# Antibody edits against a ribosomal protein L7Ae/L30e/S12e/Gadd45 domain

The target is a ribosomal protein L7Ae/L30e/S12e/Gadd45 domain-containing protein from the Terrabacteria group.

Target (residues unprefixed): MNRNKVLGDLGLARRANKLILGEIAAWELMKKGKAILAFLASDAGKNTSKRLVDKSTTYQVRLIRDFTAVELEQAVGLANIKVIALADAQFAQLLIQAIDE

Starting antibody Fv (heavy chain H:, light chain L:, each numbered sequentially): VH: QVQLVQSGAEVKKPGSSVKVSCKASGYTSYDQIWNWVRQAPGQGLEWMGEIIDELDSTYYNEKFKAKATITADKSTSTAYMELSSLRSEDTAVYYCARIVDDDDDERTYWGQGTTVTVSS VL: DIQMTQSPSSLSASVGDRVTITCRASQDIGGELNWYQQKPGKAPKLLIYYADNLASGVPSRFSGSGSGTDFTFTISSLQPEDIATYFCQQDHKSPKTFGGGTKVEIK

Computed backbone of the complex, before any changes:
């Protein structure tokens, strides 16, 4: 995983308005079959973590848990972010390439 | 914290339309989903639909798809629901709602409800 | 659509009684079930989310359990302020659907 590139690509996706922010919105995308990739802060609370892991498993969405809330927040330039989802195929592929490096 | 304030009660004639507004104020989360729920007099709750702001995506209960149009204005933090071709059975209280996660917790915010009465 | 069958439709109990309400989904919804309280003339209030999580500020006498198709809501010791109608609601599949409600009264 190229951590700096993942965080940089998250910043690019944020500027392009391609990030879906928050657990509830991410979950709705998963239920609708539109979520391609999701991020869950490694230090998110137990309830949030349990629900997101359960949902990503149920709806077969790849879940990335390698970043803290602070790292995600700094990457996207917003406070209080624990969950990020992507429905855009091009940005999801860009991120997956950085993740798989 | 979020507060949802809805527009006031409406009395309408059959065949007309009505547009209900719901303005969010206070703490705003990154949750991008508005829900609309109706309750006819003495009846249970019915989910009408939702809008996901960031995707400009609206999802309807099929029962209400021809009746309701759900929109939102992100710049004013206001959601709208327009009901067309009103009939007496559209008489109900209409609620907007947001569900917001707050660090390992979940909270709901509901508007106070807007009573729409359709009578000749 | 996922049908939510709630029972009983009404009940009367004494202060201090244990109250149990059930909700059955027409298909497997995992744990994606919420419980709401509604008092006359008021908007619904979330009590329990994701089957068994107590919402913030909700008294501990309220609880939920279950998964799949069968869910239970319990008030361990009924209080006078618990007079309300209670609804289950599935959040698994669109359209989101509510149970028919259970009106709880004090004897």
């Amino acid at each position: 995983m190229n951590r700096n590139k993942v965080l940089g690509d998250l910043g690019l996706a944020r500027r392009a308005n391609k990030l879906i922010l928050g657990e509830i919105a991410a979950w709705e995308l998963m239920k609708k079959g539109k979520a391609i990739l999701a991020f869950l802060a490694s230090d998110a609370g137990k309830n949030t973590s349990k629900r997101l892991v359960d949902k990503s498993t149920t709806y077969q969405v790849r879940l990335i848990r390698d970043f803290t809330a602070v790292e995600l927040e700094q990457a996207v330039g917003l406070a209080n972010i624990k969950v990020i989802a992507l429905a855009d195929a091009q940005f999801a592929q860009l991120l997956i390439q950085a993740i798989d490096e | 914290q979020v507060q949802l304030v809805q527009s006031g009660a409406e009395v309408k004639k059959p065949g007309s339309s009505v547009k209900v507004s719901c303005k969010a104020s206070g703490y705003t989360s990154y949750d991008q989903i508005w829900n609309w729920v109706r309750q006819a007099p003495g009846q249970g709750l019915e989910w009408m639909g939702e809008i996901i702001d960031e995707l400009d995506s609206t999802y309807y209960n099929e029962k209400f798809k021809a009746k309701a149009t759900i929109t939102a204005d992100k710049s004013t933090s206001t959601a709208y629901m327009e009901l067309s071709s009103l009939r007496s059975e559209d008489t109900a209280v209409y609620y907007c709602a947001r569900i917001v996660d707050d660090d390992d917790d979940e909270r709901t915010y509901w508007g106070q409800g807007t009573t729409v009465t359709v009578s000749s | 659509d996922i049908q939510m069958t709630q029972s009983p439709s009404s009940l009367s109990a004494s202060v201090g009684d244990r109250v149990t309400i059930t909700c059955r989904a027409s298909q497997d919804i995992g744990g994606e079930l919420n419980w709401y309280q509604q008092k006359p003339g008021k908007a619904p209030k979330l009590l329990i989310y994701y089957a068994d999580n107590l919402a913030s500020g909700v008294p501990s006498r309220f609880s939920g359990s279950g998964s799949g198709t069968d869910f239970t809501f319990t008030i361990s010791s009924l209080q006078p302020e618990d007079i309300a109608t209670y609804f289950c609601q599935q959040d698994h599949k669109s359209p989101k659907t509510f149970g028919g409600g259970t009106k709880v009264e004090i004897k």

All structures, and all verdicts on whether an edit strengthens, weakens or maintains binding, are computed rather than measured.

## Heavy-chain loops and the Trp27–Lys55 surface

The first step puts phenylalanine in place of H:Tyr30, tryptophan in place of H:Asp31 and serine in place of H:Asp104. The tyrosine lies against Leu21 and Ile81, H:Asp31 meets Ile24, and H:Asp104 hydrogen-bonds to the Lys46–Thr48 backbone. Predicted binding is weaker. No reliable complex emerges, leaving the cause unresolved.

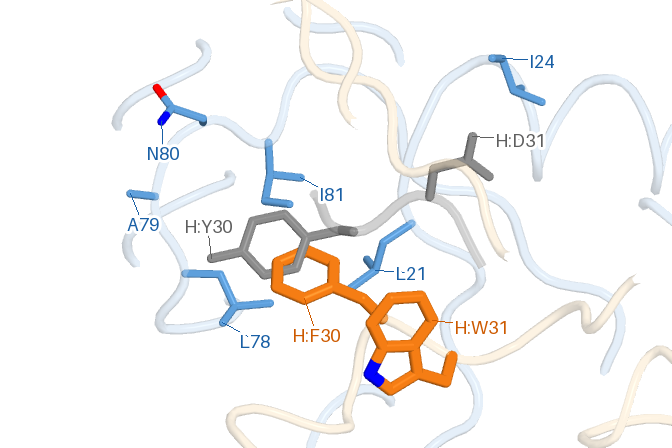
Phenylalanine at H:30 and tryptophan at H:31 near Leu21, Ile24 and Ile81, with old side chains gray, new ones orange and target residues blue. Only one of the repeated predictions is pictured each time, with dashes for its possible hydrogen bonds; the text follows the consensus of the predictions, so the two can differ.

Next come leucine in place of H:Asp104, methionine in place of H:Glu106 (grazing Ile24), glutamate in place of L:Tyr50 (against Arg51 and Lys55) and lysine in place of L:Asp91 (paired with Lys31). Predicted binding is essentially unchanged. Methionine reaches Ile24 and Trp27, and glutamate pairs with Lys55, perhaps offsetting the lost aspartate bonds.

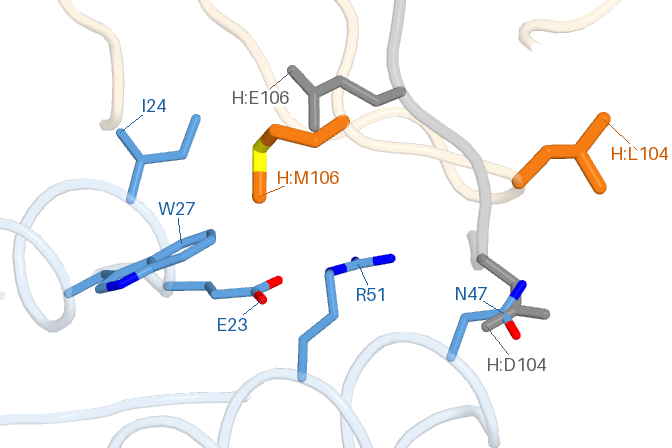
Leucine at H:104 and methionine at H:106 near Ile24, Trp27 and Asn47, with the old binder overlaid on the new pose.

The third step tries aspartate in place of L:Glu32, a CDR-L1 residue that touches Trp27 and Lys55 and hydrogen-bonds to Tyr59. This is predicted to improve binding, and the variant becomes the running best. The shorter side chain forms a salt bridge with Lys55, suggesting that it positions the same charge better.

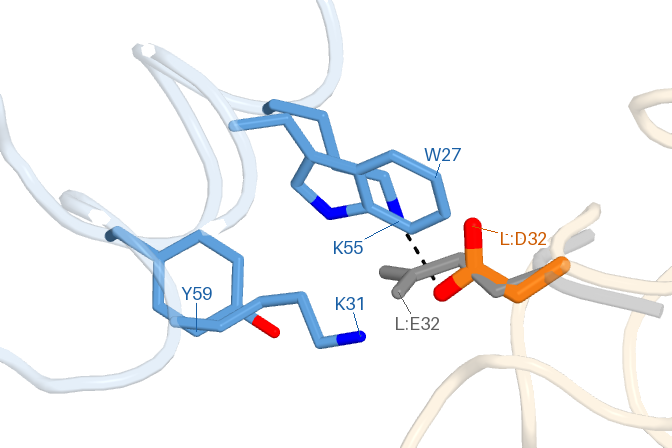
Aspartate at L:32 beside Trp27, Lys31, Lys55 and Tyr59.

## The Leu21 loop and neighboring helices

Step four combines arginine in place of H:Tyr30 (now bonded to the Asn80 backbone), lysine in place of H:Glu50 (between Glu28 and its partner Lys32) and threonine in place of L:Tyr49 (skimming Asn47 and Arg51). Predicted binding holds level. Arginine keeps Leu21 and bonds to the Ala79 backbone, while threonine makes no lasting contact. Lysine pairs with Glu28 but approaches Lys31, plausibly an even electrostatic trade.

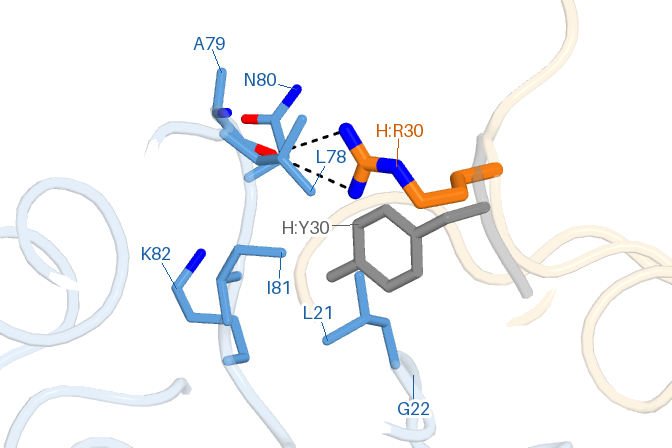
Arginine at H:30 near Leu21, Ala79, Asn80 and Ile81.

Phenylalanine in place of H:Tyr30 then returns, with arginine in place of H:Glu54, which rests on Ile20 and Ala25. The pair is predicted to impair binding. Arginine bonds to Asn17, phenylalanine only grazes Asn80, and H:Asp31 loses Ile24. Without tyrosine's hydroxyl, CDR-H1 may be less well anchored, although the arginine could also contribute.

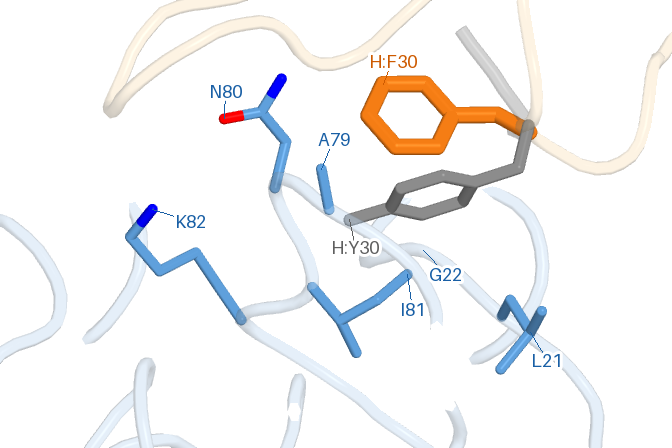
Phenylalanine at H:30 near Leu21, Asn80 and Ile81.

The sixth step introduces glutamine in place of H:Asp31, leucine in place of H:Glu54, glutamate in place of L:Tyr50 and histidine in place of L:Lys96. Here H:Asp31 bonds to the Glu23–Ala25 backbone, L:Tyr50 bonds to Asp54, and L:Lys96 just reaches Glu28. Predicted binding is weaker. The antibody shifts, and glutamine bonds to the Leu19 backbone instead. A short carboxylate suits the exposed amides at a helix start, so its removal is a plausible cause.

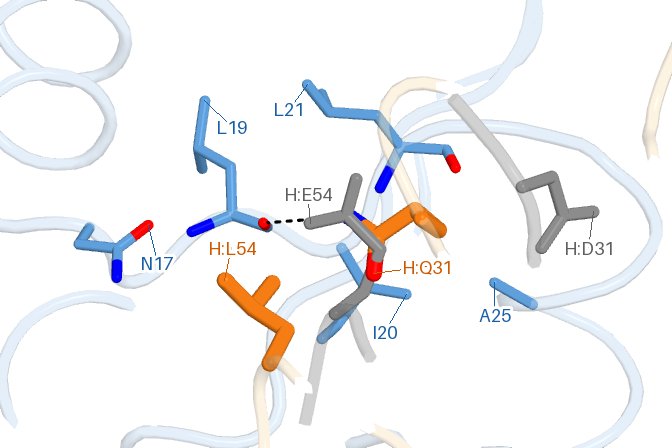
Glutamine at H:31 and leucine at H:54 near Leu19, Ile20, Leu21 and Ala25, with the old binder overlaid on the new pose.

## Around Ile24, Asn47 and Arg51

Step seven uses serine in place of H:Asp101, threonine in place of H:Glu106, histidine in place of L:Asp32 and aspartate in place of L:Asn53. H:Asp101 bonds to the backbone of the like-charged Glu23, H:Glu106 pairs with Arg51, L:Asp32 pairs with Lys55, and L:Asn53 brushes Asn47 and Lys50. The set is predicted to impair binding. Serine bonds to Glu23 and Arg51, and the new aspartate pairs with Arg51, apparently too little to compensate for the original salt bridges.

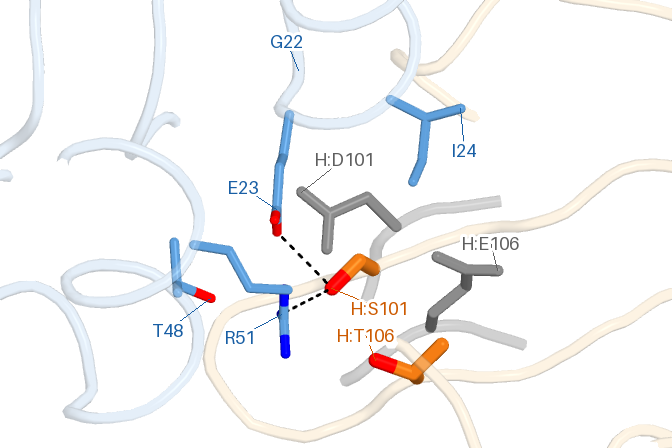
Serine at H:101 and threonine at H:106 near Glu23, Ile24 and Arg51.

Leucine in place of L:Asn53, the lightly engaged CDR-L2 residue, is then tried alone. Predicted binding stays about the same. Leucine settles against Asn47, a polar neighbor that probably offers little hydrophobic reward.

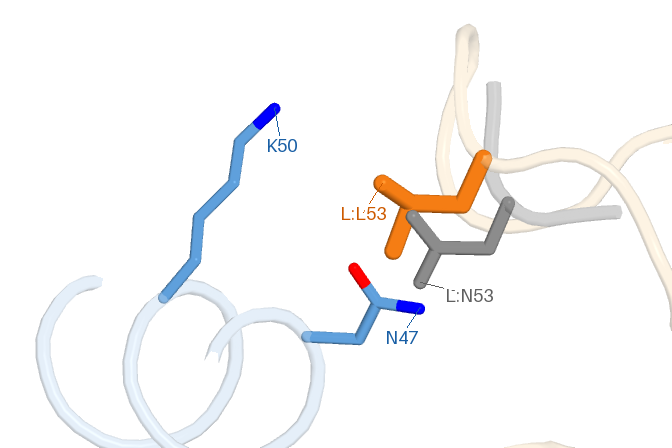
Leucine at L:53 beside Asn47 and Lys50.

The ninth step brings valine in place of H:Tyr30, methionine in place of H:Asp31, isoleucine in place of H:Leu55 and lysine in place of H:Asp104. The leucine touches Ile20 and Leu29, and the others bond to target backbone. Predicted binding is much weaker. The complex cannot be modelled with confidence, but removing these backbone anchors together is a likely reason.

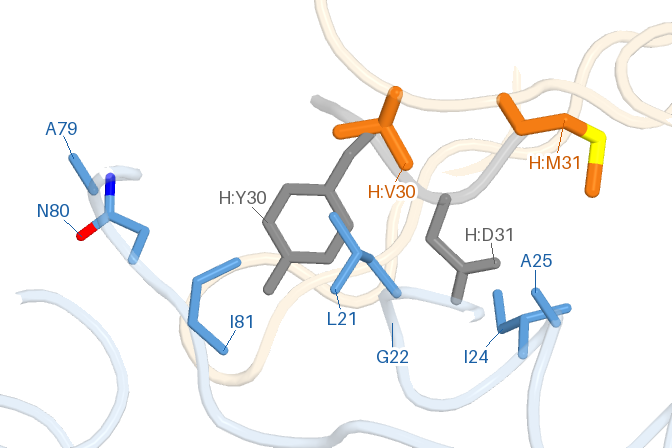
Methionine at H:31 and valine at H:30 near Leu21, Ile24 and Ile81, with the variant overlaid on the earlier pose.

Step ten puts glutamine in place of H:Glu54 (on Ile20 and Ala25), threonine in place of H:Val100 (grazing Ile24) and alanine in place of H:Asp101 (beside Glu23). Predicted binding is stronger, and all three edits join the running best. Glutamine bonds to the Leu21 backbone, alanine keeps Ile24, and threonine has no steady partner. Relieving repulsion with Glu23 may help, but serine also removed that charge in a set predicted to bind more weakly, so the credit is uncertain.

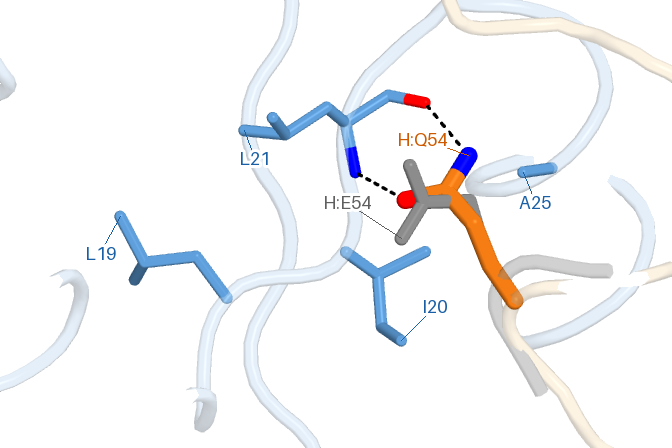
Glutamine at H:54 beside Ile20, Leu21 and Ala25.

Threonine in place of L:Asp32, which now touches Trp27 as well as Lys55, follows with aspartate in place of the peripheral L:Tyr49. Predicted binding changes little. Threonine keeps only Trp27, and aspartate just reaches Arg51. The Lys55 salt bridge thus seems dispensable here, perhaps because CDR-H3 gains bonds to Asn47 and Arg51.

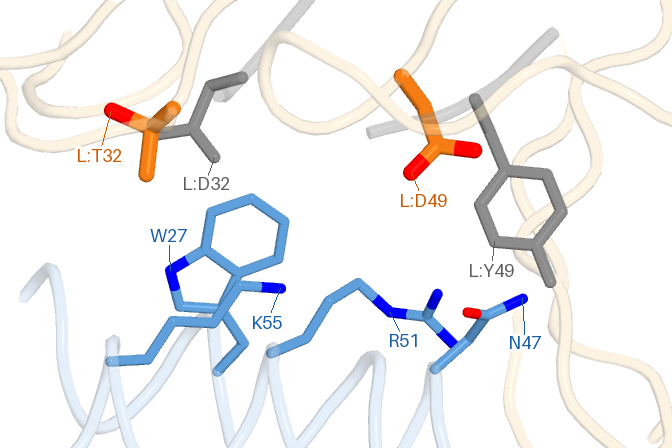
Threonine at L:32 and aspartate at L:49 near Trp27, Arg51 and Lys55.

The twelfth step pairs threonine in place of H:Glu50, near Glu28, with glycine in place of H:Asp103, which lies against Lys82. Together they are predicted to impair binding severely. Threonine has no lasting contact, glycine only skims Thr48, and H:Asp104 loses bonds to Lys46 and Thr48. Glycine may loosen CDR-H3, though neither edit is tested alone.

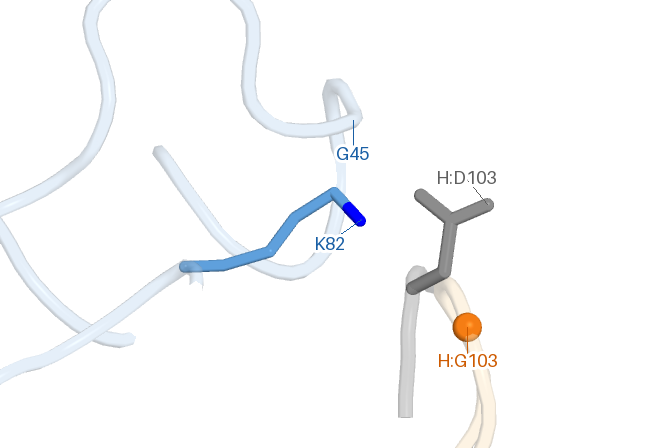
Glycine at H:103 near Gly45 and Lys82.

## The Ile24–Lys32 helix and the CDR-H1 edge

Step thirteen tries leucine in place of H:Ile99, which contacts Ile24, and isoleucine in place of L:Tyr49, a framework residue brushing Asn47 and Arg51. Predicted binding is stronger, making this the running best. Leucine retains Ile24 and isoleucine reaches Trp27, so a better nonpolar fit along this helix may be responsible.

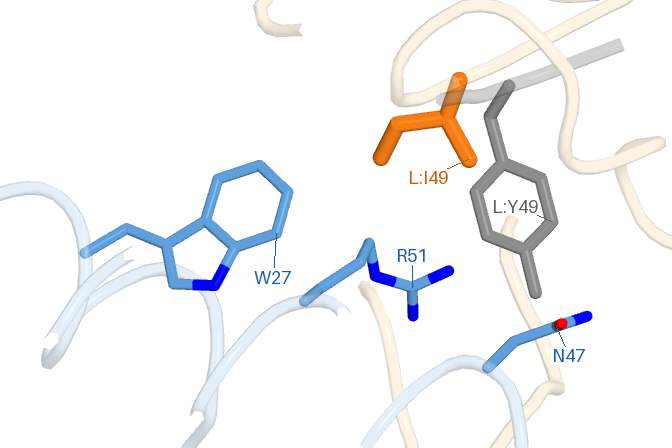
Isoleucine at L:49 near Trp27, Asn47 and Arg51.

Next come glutamate in place of L:Gly30, glutamate in place of L:Ser94, tyrosine in place of L:Ile49 and tyrosine in place of L:Lys96. The glycine and serine lack steady contacts, the isoleucine touches Trp27, and the lysine pairs with Glu28 but sits near Lys31. The set is predicted to improve binding and is carried forward. L:Glu30 engages Lys55 and Thr58, L:Glu94 pairs with Lys32 despite nearby Glu28, and L:Tyr96 hydrogen-bonds to Glu28 and Lys31. These polar matches probably outweigh the Trp27 contact surrendered at L:49.

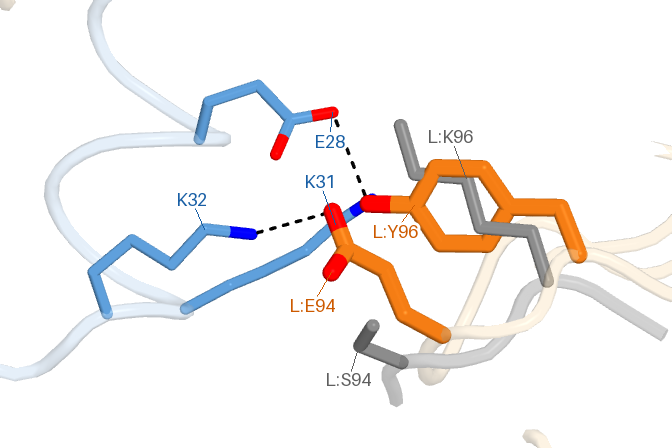
Tyrosine at L:96 and glutamate at L:94 beside Glu28, Lys31 and Lys32.

Step fifteen tests tryptophan in place of H:Tyr30, which now lies against Leu21, Leu78 and Ile81 and bonds to the Ala79 backbone. Predicted binding is comparable, and tyrosine stays. Tryptophan reproduces these contacts, probably because it too combines a broad ring with a hydrogen-bond donor.

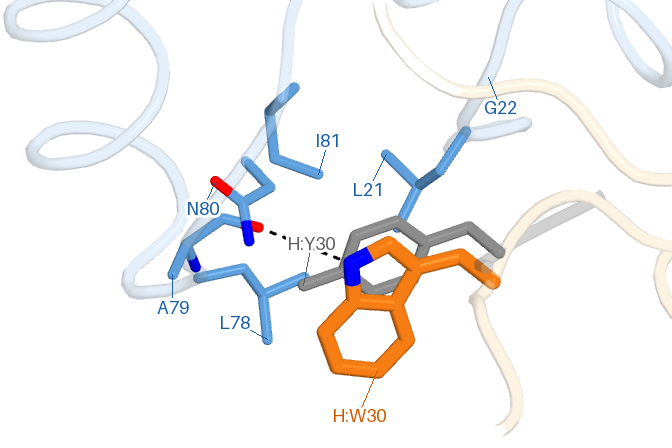
Tryptophan at H:30 among Leu21, Leu78, Ala79 and Ile81.

## The complete interface

The overall best is the design from step fourteen, whose predicted binding is far stronger than at the start. It carries H:Gln54, H:Leu99, H:Thr100, H:Ala101, L:Glu30, L:Asp32, L:Glu94 and L:Tyr96.

Final sequence: VH: QVQLVQSGAEVKKPGSSVKVSCKASGYTSYDQIWNWVRQAPGQGLEWMGEIIDQLDSTYYNEKFKAKATITADKSTSTAYMELSSLRSEDTAVYYCARLTADDDDERTYWGQGTTVTVSS VL: DIQMTQSPSSLSASVGDRVTITCRASQDIEGDLNWYQQKPGKAPKLLIYYADNLASGVPSRFSGSGSGTDFTFTISSLQPEDIATYFCQQDHKEPYTFGGGTKVEIK

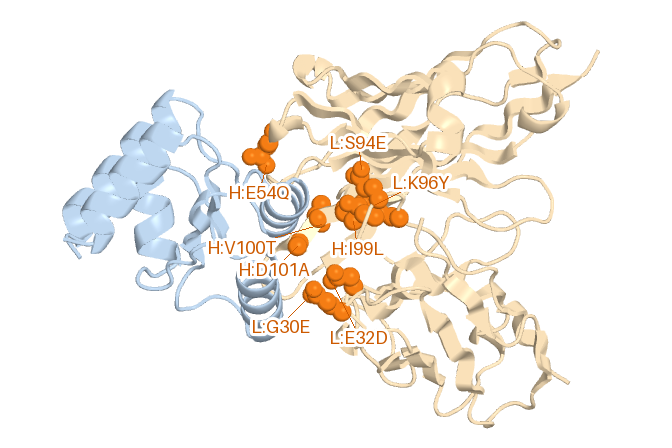
The final complex, with the target pale blue, the binder pale orange and side chains that differ from the start as orange spheres.

The predictions favor a large hydrogen-bond donor at H:30 against Leu21, aspartate at H:31 against the Glu23–Ala25 backbone, and aspartates at H:103 and H:104 along Gly45–Thr48, although leucine at H:104 is tolerated in one combination. The best design covers Ile24 with nonpolar H:99 and H:101, and offers neutral hydrogen-bonding side chains at H:54 for the Leu21 backbone and at L:96 for Glu28 and Lys31. Acids at L:30, L:32 and L:94 complement Lys55 and Lys32, with only the aspartate at L:32 shown to improve predicted binding by itself.

On the evidence of combined edits, the predictions argue against replacing H:Asp31, putting phenylalanine or valine at H:30, pairing glycine at H:103 with threonine at H:50, and stripping several backbone anchors or salt bridges at once.